Weighing substitutions in a minibinder against hematopoietic prostaglandin D synthase

The binder covers a largely helical surface on the GST C-terminal domain of chicken hematopoietic prostaglandin D synthase. Aromatic and aliphatic side chains make up much of this surface, along with a few acidic and polar ones. The binder is a helical protein of 91 residues that meets it mainly through helix 2, with some help from helix 3. Every structure and outcome here is computed, with no affinity measurement behind it.

Target sequence: TPVEQALADAIVDTIDDFMMLFPWAEKNQDVKEKAFNDILTNKAPELLKDLDTFLGDKKWFVGKSVTWADFYWDVCSTTLLSYKADLADKYPRLLALRDRVEALPAIAAWIQKRPKTAI

Starting binder sequence: SPKKKRQKKLRKLQRQLDELKRRMAKLSPAQRAMLIPFAQAVQAFITYTTAKVDAAGDDSPDAAEMDAEIAQIAAIVSELRRRVRIMEALN

Structure prediction before any mutation:
């Protein structure tokens, strides 16, 4: 529905705004690592709390079936966890959502075949 | 047939995404990092929707859902294209 599409878009925008905080273009690796660590330590918990609260006990972020909000969460969280493996340990529902997305048969097959990317 | 039309639309969207991925490969590492999650999410959605369309008959209990998903994918591909154009202009 239009309301469900708007909610999914809002979740994606929220995640996207967070991902844009990182200094992807920073060339000094020490400065970059410090900024990444600061963001993951001091900013990411607020995002994860908000997403966890919105997800609640629902199967998907929005509606009765997977939307692109769920896919975007899975992809972005994979990147974030590569930098900080314990990032979402306090939010098992968000981790379970990743598992649900990745268990979709077509997605499971695609994950095995997709190219590895640094991010 | 409705199934074949949906499959054709999804193949077109896949080709568009593939072209955008090739354009992204020419961007700086930082620019690619900002776009790759978006591109991967679009790919996931195409993959999921393609499997749904392929498994469905022309019977269409999910027809409206599949058409809405295809339209959403088209909008998202268009947004990714816009972002790629912006990044290319900054190079």
């Amino acid at each position: 529905t239009p309301v469900e599409q708007a909610l999914a878009d809002a979740i994606v925008d929220t995640i996207d705004d967070f991902m844009m905080l990182f200094p992807w273009a920073e060339k000094n690796q020490d400065v970059k690592e410090k900024a990444f660590n600061d963001i993951l330590t001091n900013k990411a918990p607020e995002l994860l709390k908000d997403l966890d609260t919105f997800l609640g006990d629902k199967k998907w972020f929005v509606g009765k079936s997977v939307t692109w909000a769920d896919f975007y969460w899975d992809v972005c969280s994979t990147t974030l966890l590569s930098y900080k493996a314990d990032l979402a340990d306090k939010y098992p529902r968000l981790l379970a959502l990743r598992d649900r997305v990745e268990a979709l048969p077509a997605i499971a097959a695609w994950i095995q075949k997709r190219p590895k990317t640094a991010i | 047939s409705p199934k074949k039309k949906r499959q054709k639309k999804l193949r077109k969207l896949q080709r568009q995404l593939d072209e955008l991925k090739r354009r992204m490969a020419k961007l700086s590492p930082a620019q690619r990092a900002m776009l790759i999650p978006f591109a991967q999410a679009v790919q996931a959605f195409i993959t999921y929707t393609t499997a749904k369309v392929d498994a469905a008959g022309d019977d269409s209990p999910d027809a409206a859902e599949m058409d809405a998903e295809i339209a959403q994918i088209a909008a998202i591909v268009s947004e990714l294209r816009r972002r790629v154009r912006i990044m290319e202009a900054l190079n």

Each design is compared with the baseline, the best binder so far, which at first is the starting sequence.

The first design carries A41E. The binder's Ala41, on helix 2, rests against the target's Phe71 and Tyr72. Swapping in glutamate is predicted to leave a far weaker binder, and the substitution is dropped. No reliable bound structure emerges, so the new contacts are unknown. A likely cause is the cost of stripping water from a charged group and crowding it among aromatic rings.

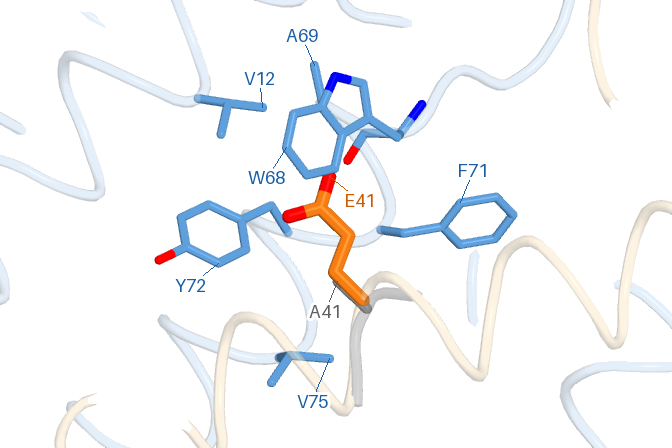
A41E laid onto the earlier design's pose, with the old side chain gray, the new one orange and target residues, including Phe71 and Tyr72, blue. These views use one predicted model apiece and draw its polar contacts as dashes; a bond that most other predictions lack is treated as absent in the text.

Q72M/R83P alters helix 3, where the binder's Gln72 grazes the target's Gln5 and Trp68, and its Arg83 forms a salt bridge with the target's Asp16. Computationally, this design binds less well than the baseline. Met72 leans on Gln5, but Pro83 has no lasting partner. Elsewhere, binder Pro37 gains contact with target Tyr72, while binder Met34 loses target Trp24. The missing salt bridge and proline's tendency to disrupt helices are plausible causes, though the two substitutions cannot be separated.

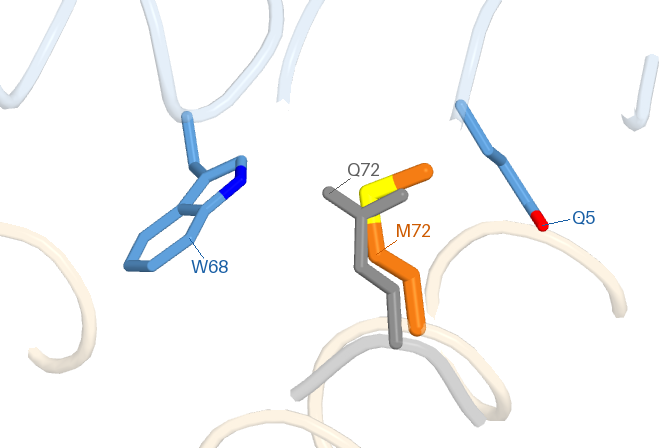
Q72M beside the target's Gln5 and Trp68.

In M24L/Q43K, the binder's Met24 on helix 1 has no consistent contact with the target, and its Gln43 on helix 2 lies against target Trp110. Basically, the pair pushes predicted binding neither up nor down, so the baseline stays. Leu24 finds no regular partner either, and Lys43 keeps the Trp110 contact, perhaps because lysine, like glutamine, can lay its methylene groups against a ring.

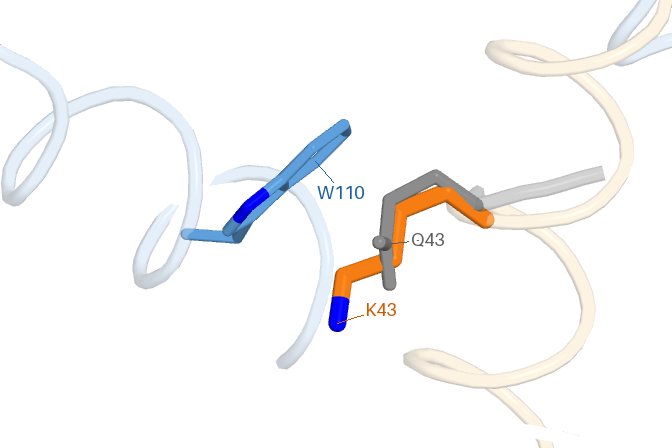
Q43K beside the target's Trp110.

A33R replaces a helix 2 alanine that touches Trp24 in a target loop. This substitution within the binding region has an essentially neutral influence on modelled binding and is not kept. Arg33 touches the same tryptophan, so its extra length and charge appear to add little.

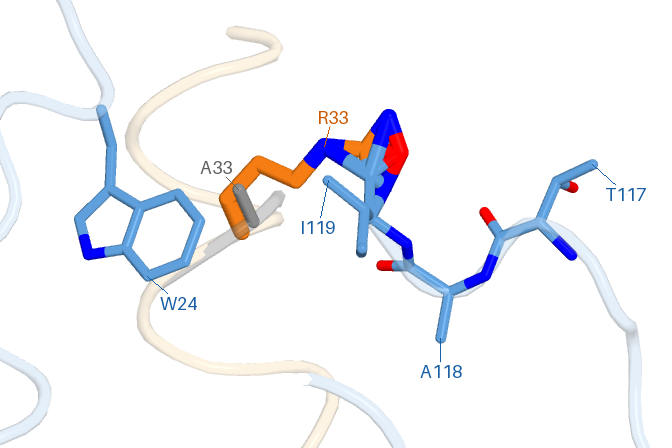
A33R with the target's Trp24, Thr117, Ala118 and Ile119.

A33Y puts an aromatic ring in place of that same alanine beside target Trp24. If the binder undergoes A33Y, its complex is expected to form about as readily as before. Tyr33 again contacts only Trp24, which suggests a tolerant position with little to gain from bulk. Alanine stays.

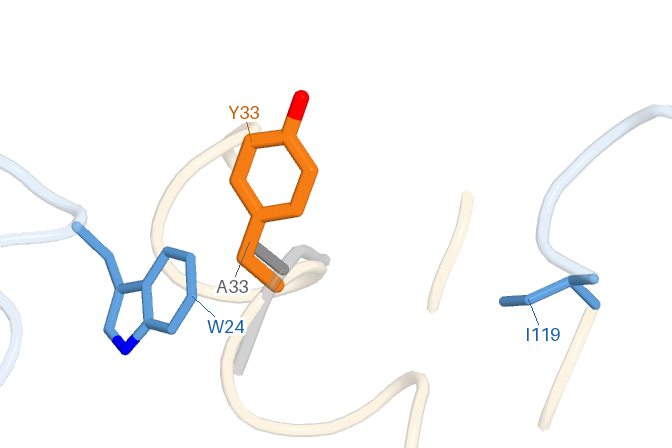
A33Y with the target's Trp24 and Ile119.

Q40L/R83Y changes the binder's Gln40, which sits on helix 2 against target Val75, and the arginine paired with target Asp16. Summed up in a word, the prediction is worse. Leu40 keeps Val75 and reaches target Trp110 too, but Tyr83 makes no persistent contact. Losing the salt bridge may outweigh whatever the leucine offers, and neither substitution is kept.

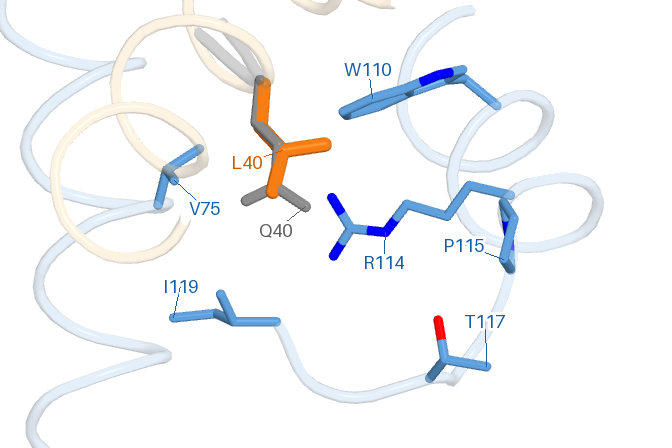
Q40L among target residues including Val75, Trp110 and Ile119.

Q40W changes only the glutamine next to target Val75. Swapping in tryptophan should, by computation, leave about an equally good binder, so Gln40 remains. The large ring still has Val75 as its sole partner, and its added hydrophobic surface seems to go mostly unused.

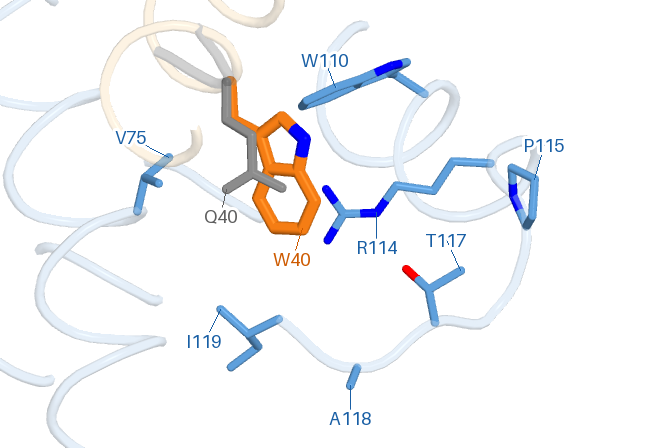
Q40W among target residues including Val75, Trp110 and Arg114.

A41W returns to the binder alanine facing target Phe71 and Tyr72. Computationally, the binder carrying it compares unfavorably with the baseline. Trp41 touches the target's Val12, Trp68, Phe71, Tyr72 and Val75, and forms a hydrogen bond to the Trp68 backbone, while binder Gln72 settles against Trp68. However, the binder's Ala30, Phe38 and Ala44 lose their respective contacts with the target's Ala25, Trp68 and Phe71. The bulky ring probably props helix 2 out of place, showing how one residue can gain contacts at its neighbors' expense. Ala41 is retained.

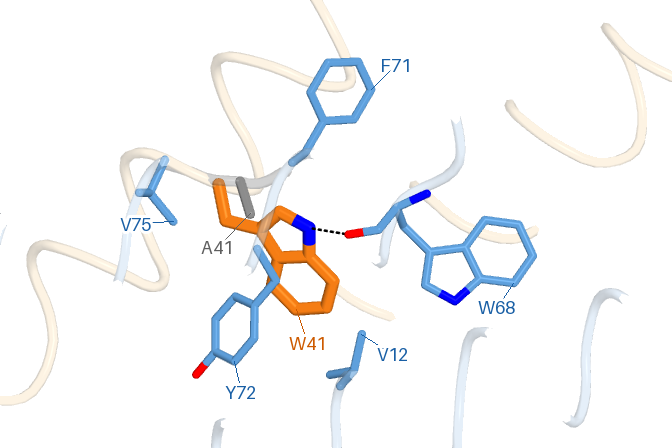
A41W with the target's Val12, Trp68, Phe71, Tyr72 and Val75.

V42L lengthens a helix 2 valine that has no regular contact with the target. Basically, it pushes predicted binding sharply upward, and this design becomes the baseline. Leu42 reaches target Trp68, and binder Ala41 now also meets target Val75. Leucine probably spans a gap that valine cannot, and it generally suits a helix better than a side chain branched at the beta carbon.

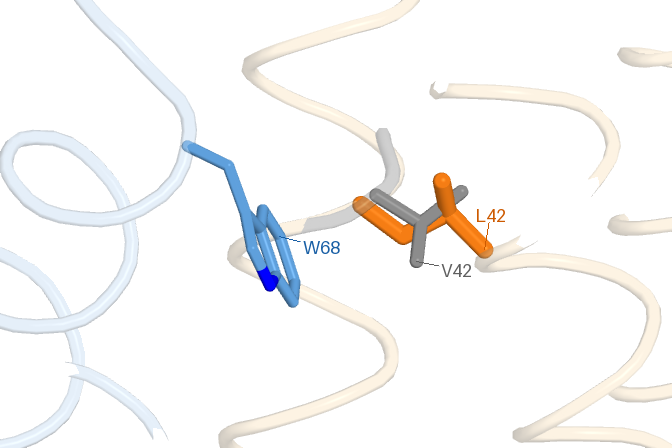
V42L beside the target's Trp68.

F45I replaces a helix 2 phenylalanine nestled against the target's Trp68 and Phe71. This substitution within the binding region is predicted to disfavor binding, so Phe45 stays. Ile45 touches both rings, but binder Leu42 loses Trp68 and binder Ala41 loses target Val75. The broad phenyl ring may seat this stretch of helix in a way the smaller, branched isoleucine cannot.

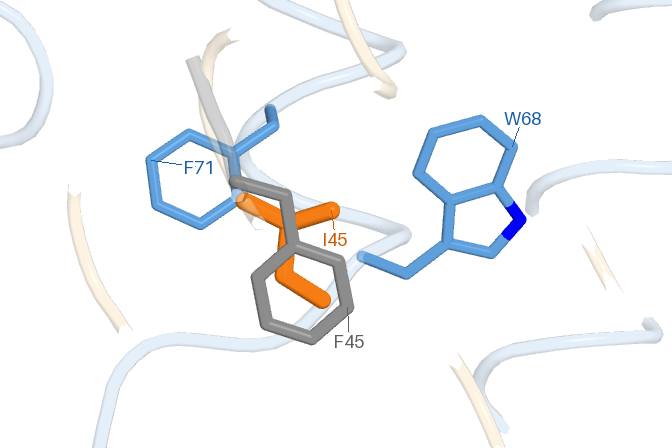
F45I with the target's Trp68 and Phe71.

A30G removes a methyl group near the start of helix 2 that rests on the target's Trp24 and Ala25. If the binder undergoes A30G, its complex is expected to form more readily, and the substitution joins V42L in the baseline. Gly30 only brushes those loop residues, so the contacts do not explain the gain.

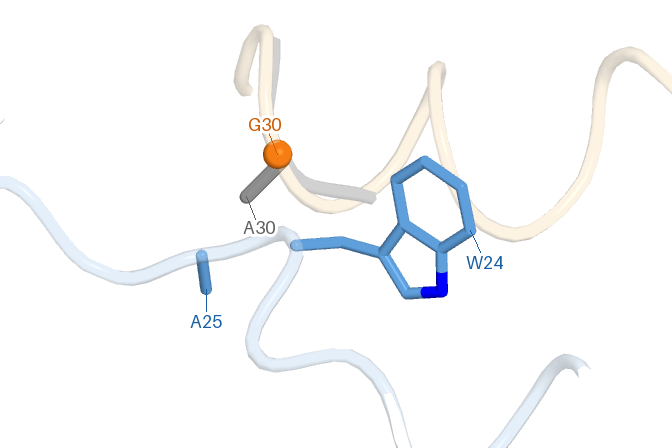
A30G beside the target's Trp24 and Ala25.

A44W/R83I changes the binder's Ala44, on helix 2 against target Phe71 and Trp110, along with the arginine that bridges to target Asp16. In a word, the computed result is worse, and the baseline stands. Trp44 contacts the target's Phe71, Asp74, Val75, Val101, Ile107 and Ile111, and binder Met34 picks up target Met20, but Ile83 has no stable partner. Every design lacking Arg83 has fared worse, which points to the salt bridge, although an oversized Trp44 could also contribute.

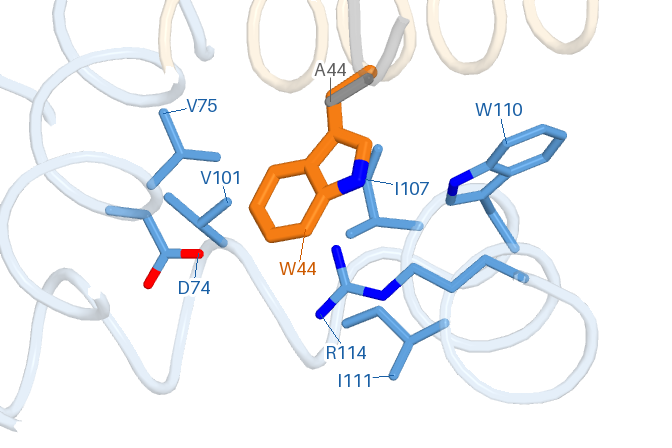
A44W among target residues including Val75, Val101, Ile107 and Ile111.

A44L/Q72K replaces the same alanine by target Phe71 and Trp110, plus the binder's Gln72, which skims the target's Gln5, Asp9 and Trp68. Swapping in this pair is predicted to leave a stronger binder, and both substitutions enter the baseline. Leu44 fits against the target's Phe71, Val75 and Ile107, while Lys72 lies along Gln5 and forms a salt bridge with Asp9. Filling a hydrophobic hollow and pairing opposite charges could each help, and their shares are unknown.

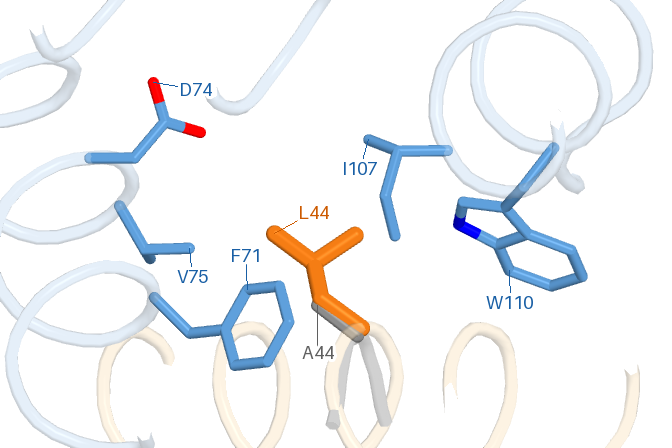
A44L with target residues including Phe71, Val75 and Ile107.

I36G/L44F alters two helix 2 residues: Ile36, which touches target Ile119, and Leu44, which touches target Phe71, Val75 and Ile107. Computationally, this design binds comparably to the baseline and is set aside. Gly36 loses Ile119, whereas Phe44 keeps the leucine's partners and adds target Trp110 and Ile111. The effects may cancel, or both may be small.

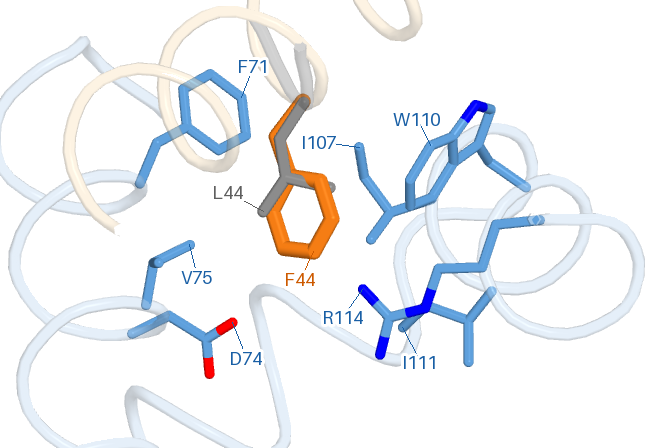
L44F with target residues including Phe71, Ile107, Trp110 and Ile111.

I36S puts a small polar side chain in place of the isoleucine next to target Ile119. Basically, it leaves predicted binding about where it is, and the baseline is unchanged. Ser36 trades the hydrophobic contact for a hydrogen bond to the backbone of target Ala118. Either the exchange is even or neither interaction matters much.

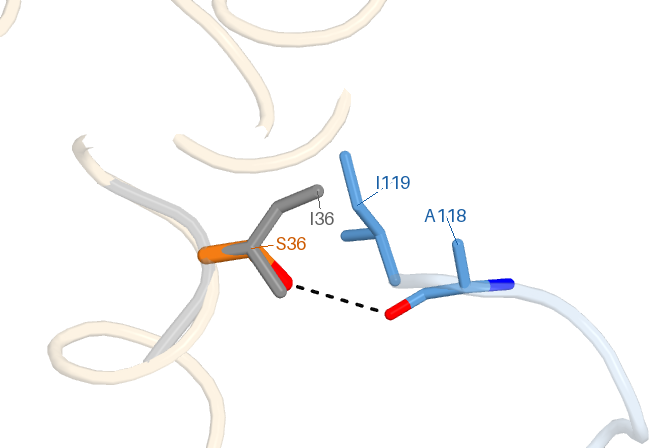
I36S beside the target's Ala118 and Ile119.

I36A trims the same isoleucine by target Ile119 to a methyl group. In a word, the predicted effect is neutral, so Ile36 stays. Ala36 has no lasting contact and no side-chain hydrogen bond to compensate, which suggests that this position contributes little.

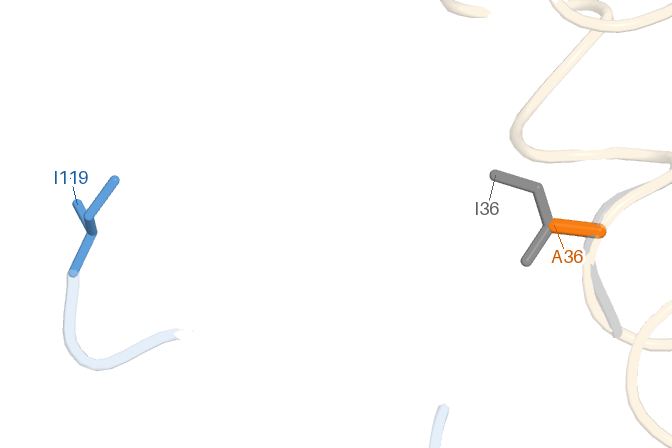
I36A beside the target's Ile119.

The best design overall carries A30G/V42L/A44L/Q72K. It is predicted to bind far better than the starting binder, and its interface is modelled with confidence.

Final binder sequence: SPKKKRQKKLRKLQRQLDELKRRMAKLSPGQRAMLIPFAQALQLFITYTTAKVDAAGDDSPDAAEMDAEIAKIAAIVSELRRRVRIMEALN

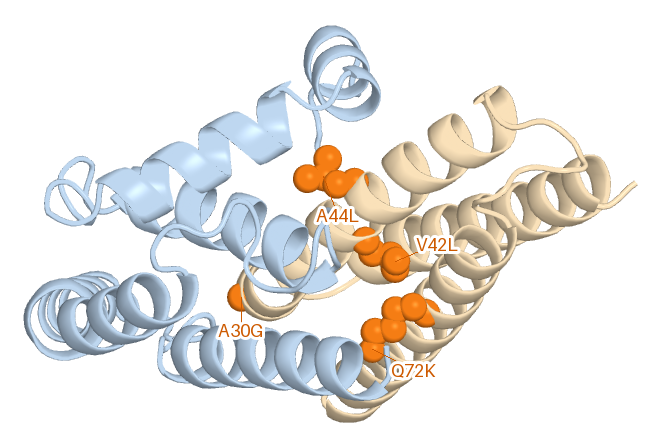
The whole final complex, with the target pale blue, the binder pale orange and the side chains that differ from the start as orange spheres.

Against this target, the predictions favor a closely fitted hydrophobic face on helix 2. The binder's Phe38, Ala41, Leu42, Leu44, Phe45 and Tyr48 cover the patch around the target's Trp68, Phe71, Tyr72 and Val75. Size appears to matter position by position: a small alanine at 41, leucine over valine at 42, and phenylalanine over isoleucine at 45. Position 44 accommodates leucine and apparently phenylalanine, though each appears only alongside another substitution. Glycine is preferred to alanine at 30, for unclear reasons.

On helix 3, the favored design has positive charges at 72 and 83 opposite the target's Asp9 and Asp16, with the evidence again coming from paired substitutions. Binder positions 33 and 36, and probably 24, 40 and 43, tolerate change with little predicted reward. The predictions argue against a negative charge or a bulky ring at 41, against giving up the ring at 45 and, less certainly, against removing Arg83.